Our target is a DUF4406 domain-containing protein from Sphingobacteriaceae, and our sequence may cover just one of its domains. The site spans a strand and helix near the C-terminus, neighbouring helices and loops, and the N-terminal tail.

Here is the target: MNKPKLYISGAITGKPDLNRTKFANATKTFRDLGYIVVNPHEICYDLKEDEWNQCMRRCIIALMDCDTVILLDDWQSSTGATVEYQLAFGIGMEVFNIDLFLKCIQP

And here is our starting binder, a nanobody: EVQLVESGGGLVQPGGSLRLSCAASGGTFSNNAMGWFRQAPGKEREFVAAILTRWGHTAYADSVKGRFTISADNSKNTAYLQMNSLKPEDTAVYYCAKYSGPDGIDWGQGTLVTVSS

Structure prediction before any mutation:
């Protein structure tokens, strides 16, 4: 295996435009570098904002198929990202803040 | 609680080779990334190389590409830096780095590499 499959985790609820641009930018950055990337907004494209539980369930299923969680800078303010962080830690997934991971792969 | 034990530094003539080793232990995350930085007298610590140890993906500073090779032995939790074609400009204290937390780097004590005639 040459590259991990990445899951982008960060704050969504309560952010302007649900942080779609921030997730899209991170996703594009890694896809341009040849990574397979899971963006929660792509997983939940057909769900309304008030369908959080259904989105989280889809996202957790997708997360379980990834190798590495990439944390956006605002993740600690998010209940959803905190769940993803704790799940990833508990099952031994790799977890990096986005800036640290970028320094490892693109100095 | 992450502990890094570096070895392999020393004095070498220009054009020579050295191999640095860094054995890692401890930590609470399953992250698989290690690297090397260096600091010459009067300069800031600079990136040299990194490896995603599980995946084999490597990155190098431009100044060392083609001369240095980073590798890992996961059974020993150890990273290696093979330094070939050494130049006086490579003289520095070399620090092992482990990217053990989501946003932090743990550092070794450093090993001195001197390239001089």
């Amino acid at each position: 295996m040459n590259k991990p499959k990445l899951y982008i985790s960060g704050a969504i609820t309560g952010k302007p435009d649900l942080n779609r641009t921030k997730f899209a930018n991170a996703t594009k950055t890694f896809r341009d570098l040849g990574y397979i990337v899971v963006n929660p907004h792509e997983i939940c494209y057909d769900l309304k904002e008030d369908e959080w539980n259904q989105c989280m369930r889809r996202c957790i299923i997708a997360l379980m198929d990834c190798d590495t969680v990439i944390l956006l800078d605002d993740w600690q303010s998010s209940t959803g990202a905190t769940v993803e962080y704790q799940l990833a830690f508990g099952i031994g997934m790799e977890v990096f803040n986005i800036d640290l991971f970028l320094k490892c792969i693109q100095p | 609680e992450v502990q890094l034990v570096e070895s392999g530094g020393g004095l070498v003539q220009p054009g020579g080779s050295l191999r640095l080793s860094c054995a890692a232990s401890g930590g609470t995350f399953s992250n698989n990334a290690m690297g090397w930085f260096r600091q010459a007298p009067g300069k800031e610590r600079e990136f040299v190389a990194a490896i995603l140890t599980r995946w084999g993906h490597t990155a190098y500073a431009d100044s060392v590409k083609g001369r240095f090779t980073i590798s890992a032995d996961n059974s020993k939790n150890t990273a290696y830096l093979q330094m070939n074609s050494l130049k006086p400009e490579d003289t520095a204290v070399y620090y092992c780095a482990k990217y053990s937390g989501p946003d932090g780097i743990d550092w070794g004590q450093g090993t001195l590499v001197t390239v001089s005639s």

We number each chain sequentially, without an antibody scheme. Every structure and every change in binding here is predicted, not measured.

At the start, the binder's CDR1 lies along target E94 to F96, CDR2 reaches from the N-terminal tail to the C-terminal helix, and CDR3 sits around target N97 and L100. Each variant is made from the best design so far, which we call the parent.

## Variant 1

We begin with S30F/W55R, which is predicted to diminish binding sharply. In the parent, binder S30 touches target G92, while W55 rests against target N2, K3, P4 and D67 and hydrogen-bonds to E94. The variant cannot be placed reliably. Losing tryptophan's broad ring is a plausible cause, though neither edit is isolated.

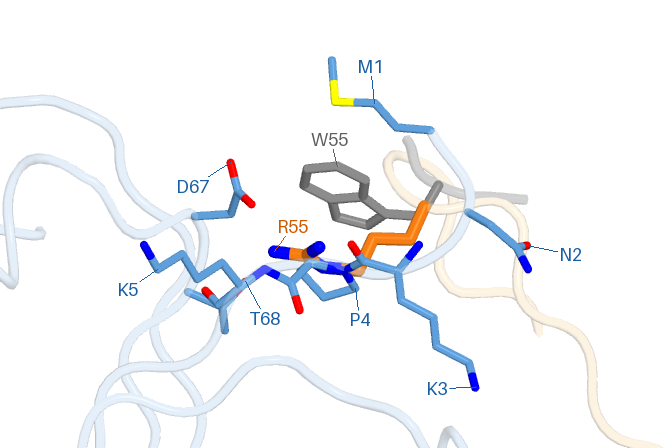
W55R laid onto the parent's pose near target K3, P4 and D67, with the old side chain gray, the new one orange and target residues blue. Throughout, dashed lines are the polar contacts of just the one model drawn; only those that persist from model to model count as bonds in the text.

## Variant 2

F29S/H57I is predicted to boost binding. Binder position 29 gives up its contacts with target Y85 and F89. In CDR2, histidine touched target I105, and isoleucine also reaches K3 and Y35. That wider nonpolar packing may outweigh the loss, but the edits share the credit. We carry both forward.

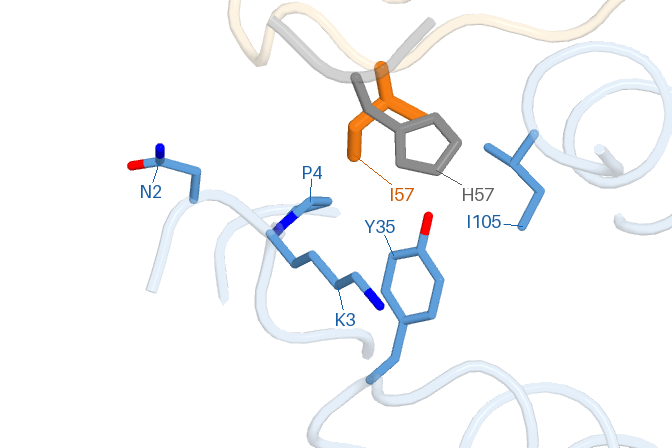
H57I beside target K3, Y35 and I105.

## Variant 3

With A50Y/L52I, we expect a much weaker binder. In the parent's CDR2, A50 meets target C104, and L52 fits against target F101, C104 and I105. No dependable arrangement emerges afterward. Tyrosine may crowd this helix, or isoleucine's branching may spoil the fit.

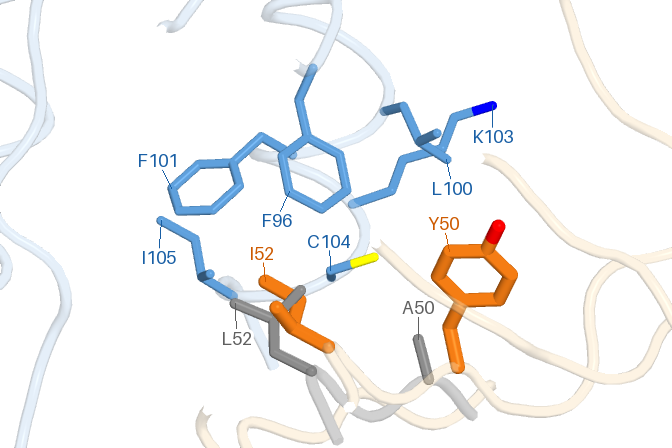
A50Y/L52I against target F101, C104 and I105.

## Variant 4

S30L/N32Y is predicted to be harmless, with no clear gain. Binder S30's contact with target G92 gives way to a graze of M93, and position 32 trades its backbone hydrogen bond to target E94 for a faint touch. The contacts don't explain why this is tolerated. We keep the parent.

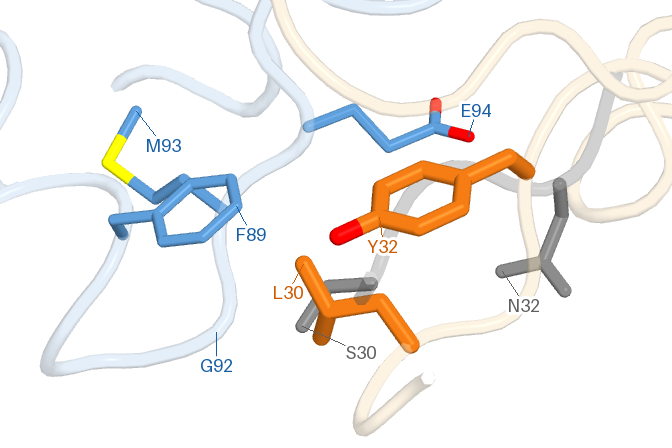
S30L/N32Y near target G92, M93 and E94.

## Variant 5

T28R/L52F is predicted to be very harmful. Binder T28 had no stable partner, whereas L52 sat against target F101, C104 and I105. The variant's placement is uncertain. Perhaps a rigid ring cannot fit where leucine does, although the arginine could contribute.

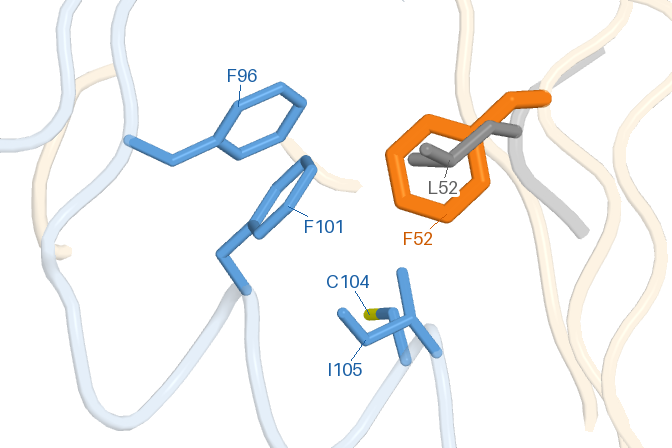
L52F among target F96, F101, C104 and I105.

## Variant 6

Next is S30R/I57D, expected to be a far weaker binder. Binder R30 still touches target G92 and adds packing and a hydrogen bond to target F89's backbone. D57 replaces isoleucine's packing with a salt bridge to target K3 and a hydrogen bond to Y35. These polar gains may not repay the lost nonpolar contact and the cost of stripping water from charges.

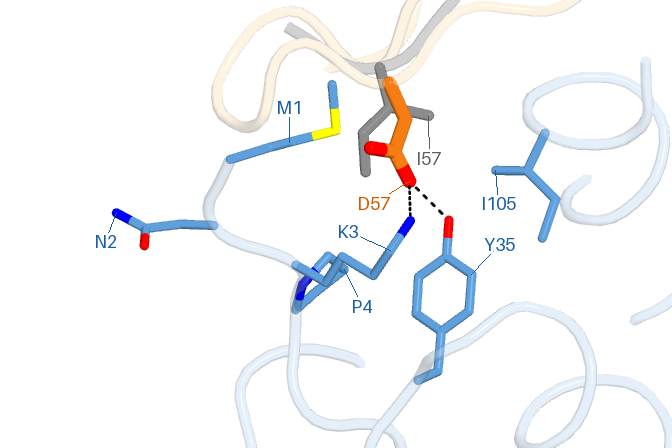
I57D near target K3, Y35 and I105.

## Variant 7

Y99D/P102Q is predicted to diminish binding greatly. In the parent's CDR3, Y99 covers target L100 and C104, while P102 meets target L71, Y85, V95 and F96 and bonds backbone to backbone with N97. The variant finds no convincing position, possibly because polar side chains suit this largely nonpolar surface poorly.

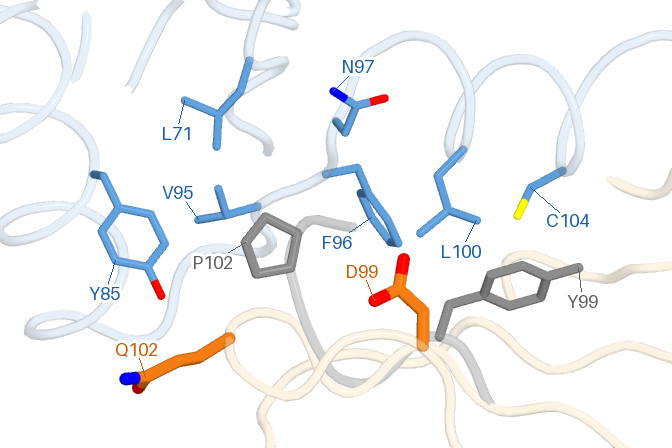
Y99D/P102Q laid onto the parent's pose near target Y85, F96, N97 and L100.

## Variant 8

The single edit N31D is predicted to be harmful. Binder N31 lies against target E94 and F96 and hydrogen-bonds to the V95 backbone, whereas aspartate only brushes E94. Despite its similar shape, it lacks asparagine's hydrogen-bond donor, and the glutamate probably repels it.

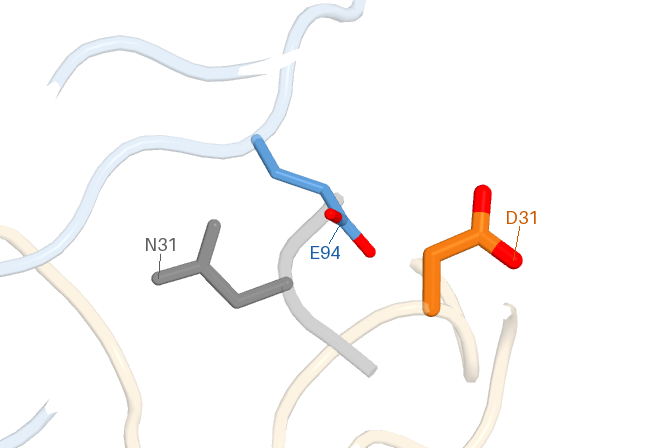
N31D beside target E94, with the parent laid onto the new pose.

## Variant 9

For Y99V/D103N, predicted binding is about unchanged. Binder V99 keeps target L100 and exchanges C104 for F96, while N103 touches target N97 as aspartate did. A smaller hydrophobic residue seems adequate at 99, at least in this pairing. The parent stays.

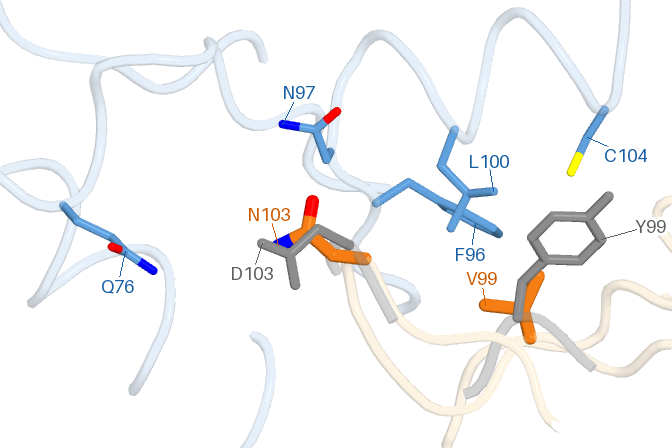
Y99V/D103N near target F96, N97, L100 and C104.

## Variant 10

I57Y is expected to give a much weaker binder. The parent's isoleucine nestles among target K3, Y35 and I105, but with tyrosine there is no trustworthy model of the complex. The long aromatic side chain is probably too bulky here.

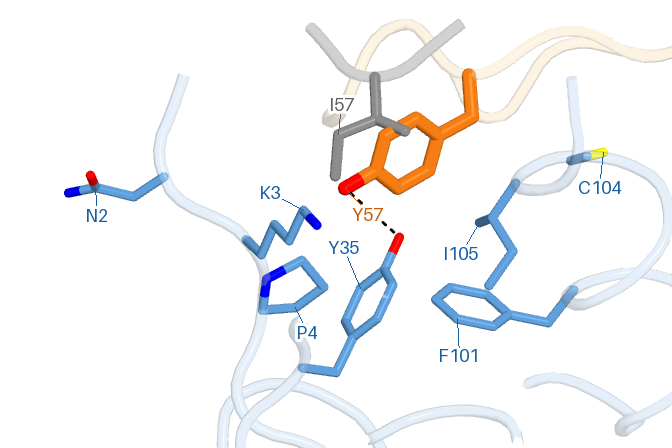
I57Y among target K3, Y35 and I105.

## Variant 11

W55E/I57L is predicted to be severely harmful, and the binder's position becomes unclear. Glutamate removes the ring that lay against the target's N-terminal tail and could repel target D67 and E94. We cannot tell whether leucine alone would preserve isoleucine's contacts with target K3, Y35 and I105.

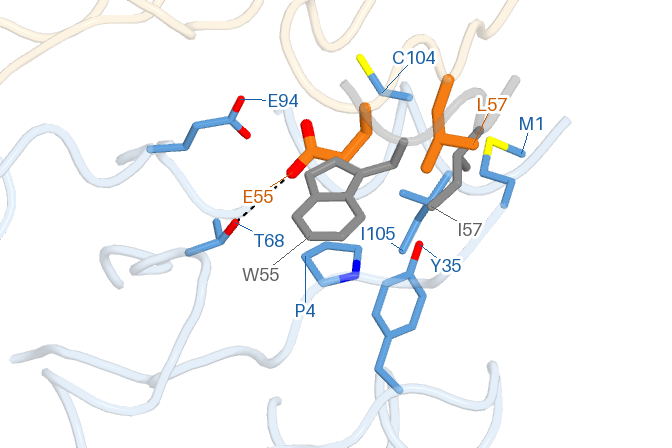
W55E/I57L near target P4, Y35, E94 and I105.

## Variant 12

R54N is predicted to diminish binding. Binder R54, in CDR2, leans on target E94, which the shorter asparagine scarcely reaches. Both length and positive charge may matter beside that glutamate.

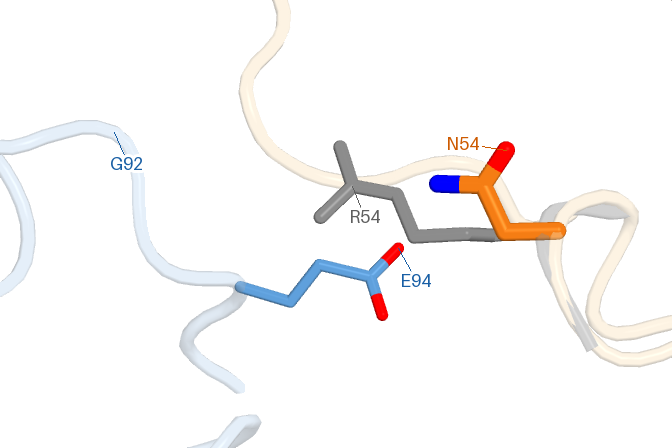
R54N beside target G92 and E94.

## Variant 13

With N32K, we expect a stronger binder. Position 32 keeps its backbone hydrogen bond to target E94, and no new contact appears to explain the gain. Longer-range attraction between lysine and the glutamate is one possibility. This becomes the parent.

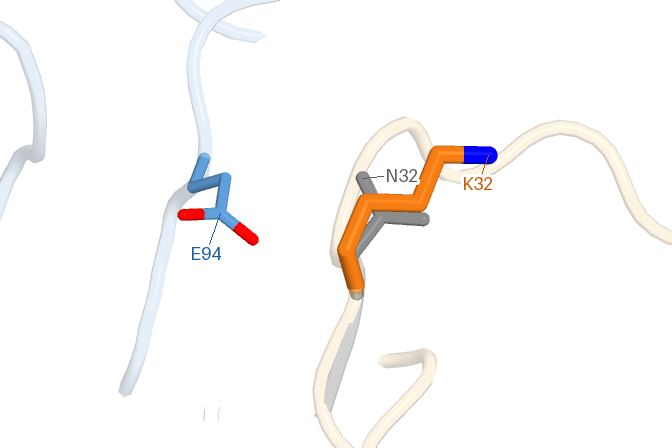
N32K beside target E94.

## Variant 14

W55Y is predicted to diminish binding drastically. Tyrosine is also aromatic, yet the variant cannot be positioned with confidence. This lone edit suggests that covering target N2, K3, P4 and D67 while hydrogen-bonding to E94 takes tryptophan's particular size and geometry.

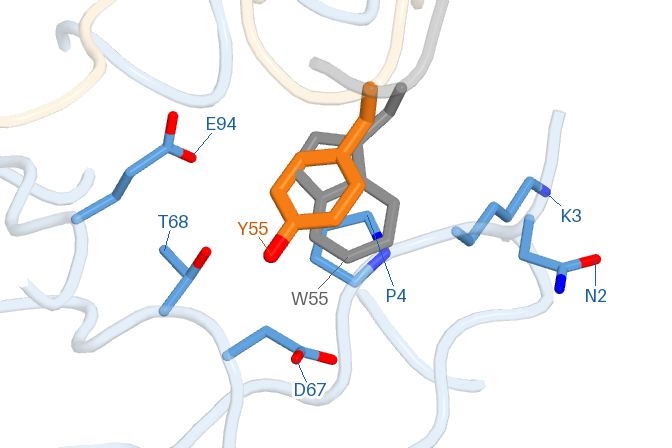
W55Y near target K3, P4, D67 and E94.

## Variant 15

W55H/I105F is expected to be a far weaker binder, and its contacts are unresolved. The binder's own I105, in CDR3, had touched target L100. Phenylalanine might crowd that spot, but given W55Y, we suspect histidine is too small to cover the target's tail.

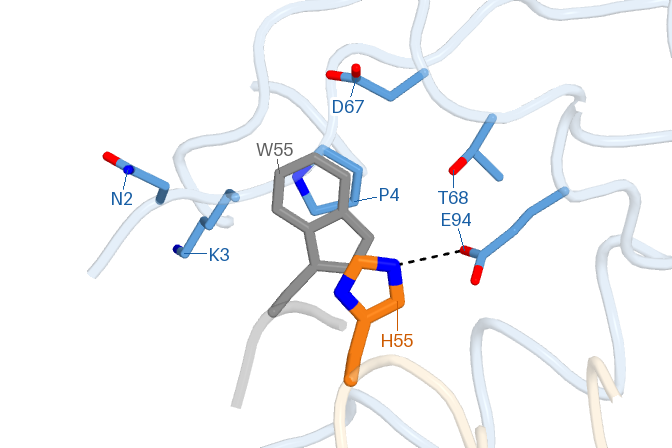
W55H near target K3, P4, D67 and E94.

## Variant 16

N31G/P102A is predicted to be harmful. Binder G31 loses the hydrogen bond to target V95, and A102 only skims the surface where proline packed and bonded to target N97. Binder K32's bond to target E94 also goes. Both edits add flexibility, which may loosen the loops.

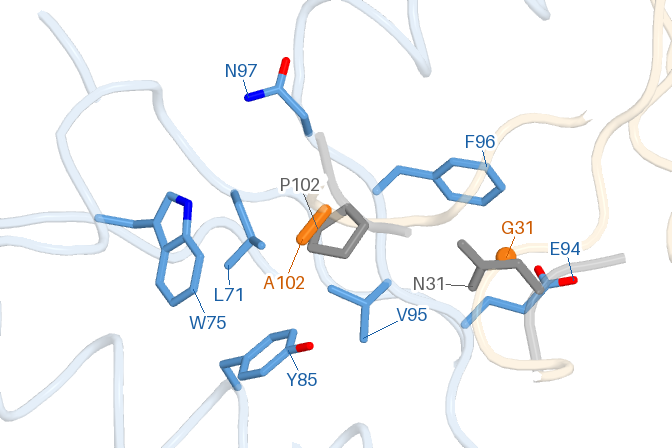
N31G/P102A near target Y85, E94, V95, F96 and N97.

## Variant 17

For L52T/D103W, the prediction is greatly diminished binding, with no reliable placement. Binder D103 only grazed target W75, Q76, N97 and L100, while L52 sat firmly on the C-terminal helix. Threonine may be too small and polar for that job, though the added tryptophan could also interfere.

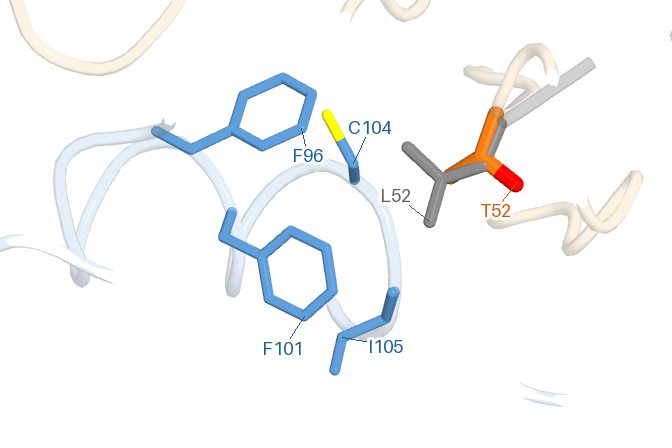
L52T laid onto the parent's pose near target F101, C104 and I105.

## Variant 18

N31G/D103W is predicted to be very harmful. Binder W103 gains contact with target Y85, but CDR1 loses its hydrogen bonds to target V95 and E94 and its contact with G92. Those losses accompany every replacement of N31, suggesting that asparagine holds the loop in place.

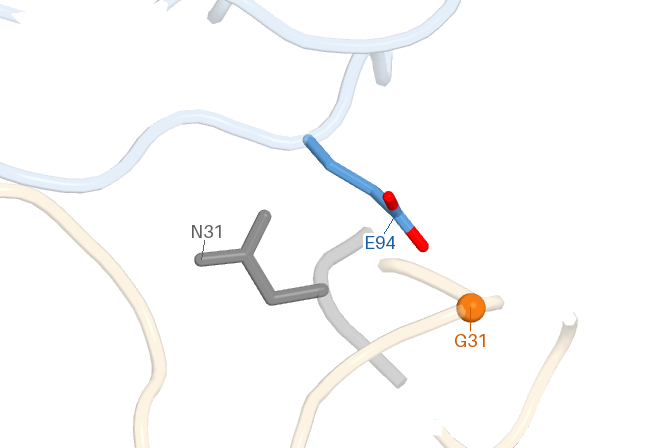
N31G beside target E94, with the parent laid onto the new pose.

## Variant 19

K32R/G101A is predicted to be helpful. Binder R32 retains the positive charge and the backbone bond to target E94. In CDR3, glycine hardly reached target V95 and L100, whereas alanine settles against F89 and V95. Its methyl group may fill a small nonpolar gap, though we cannot separate the edits. We keep both.

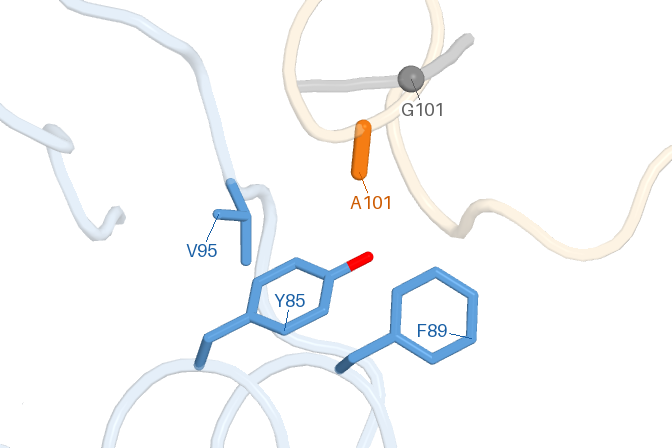
G101A near target Y85, F89 and V95.

## What this target wants

Our best design is variant 19, carrying F29S/N32R/H57I/G101A, and it is expected to be a much stronger binder than the start.

Here is its sequence: EVQLVESGGGLVQPGGSLRLSCAASGGTSSNRAMGWFRQAPGKEREFVAAILTRWGITAYADSVKGRFTISADNSKNTAYLQMNSLKPEDTAVYYCAKYSAPDGIDWGQGTLVTVSS

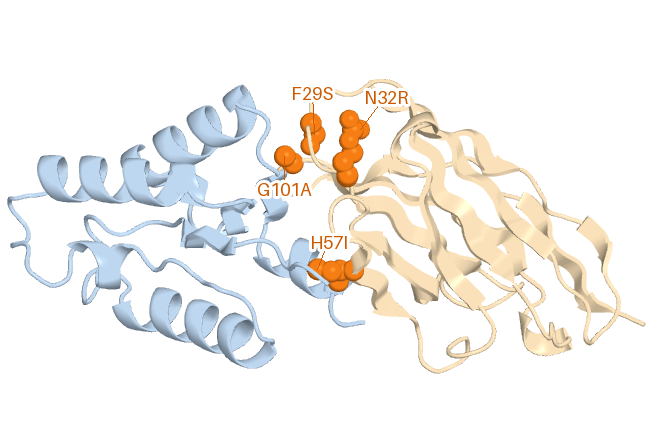
The final complex, with the target pale blue, the binder pale orange and side chains that differ from the start as orange spheres.

In the binder's CDR2, the predictions favor tryptophan at 55 against the target's N-terminal tail, and compact, nonpolar isoleucine at 57. Leucine at 52 appears to suit the C-terminal helix, although it is never changed alone.

Along the target's strand, they favor binder N31 for its hydrogen bond to target V95, and long, positive side chains at binder 32 and 54 near target E94. In CDR3, paired edits point to a hydrophobic residue at 99, alanine at 101 and proline at 102.

They argue against replacing binder W55, putting tyrosine at 57, placing a negative charge at 31 or shortening R54. Overall, they favor closely fitted nonpolar side chains, preserved hydrogen bonds to the strand, and positive charge beside its glutamate.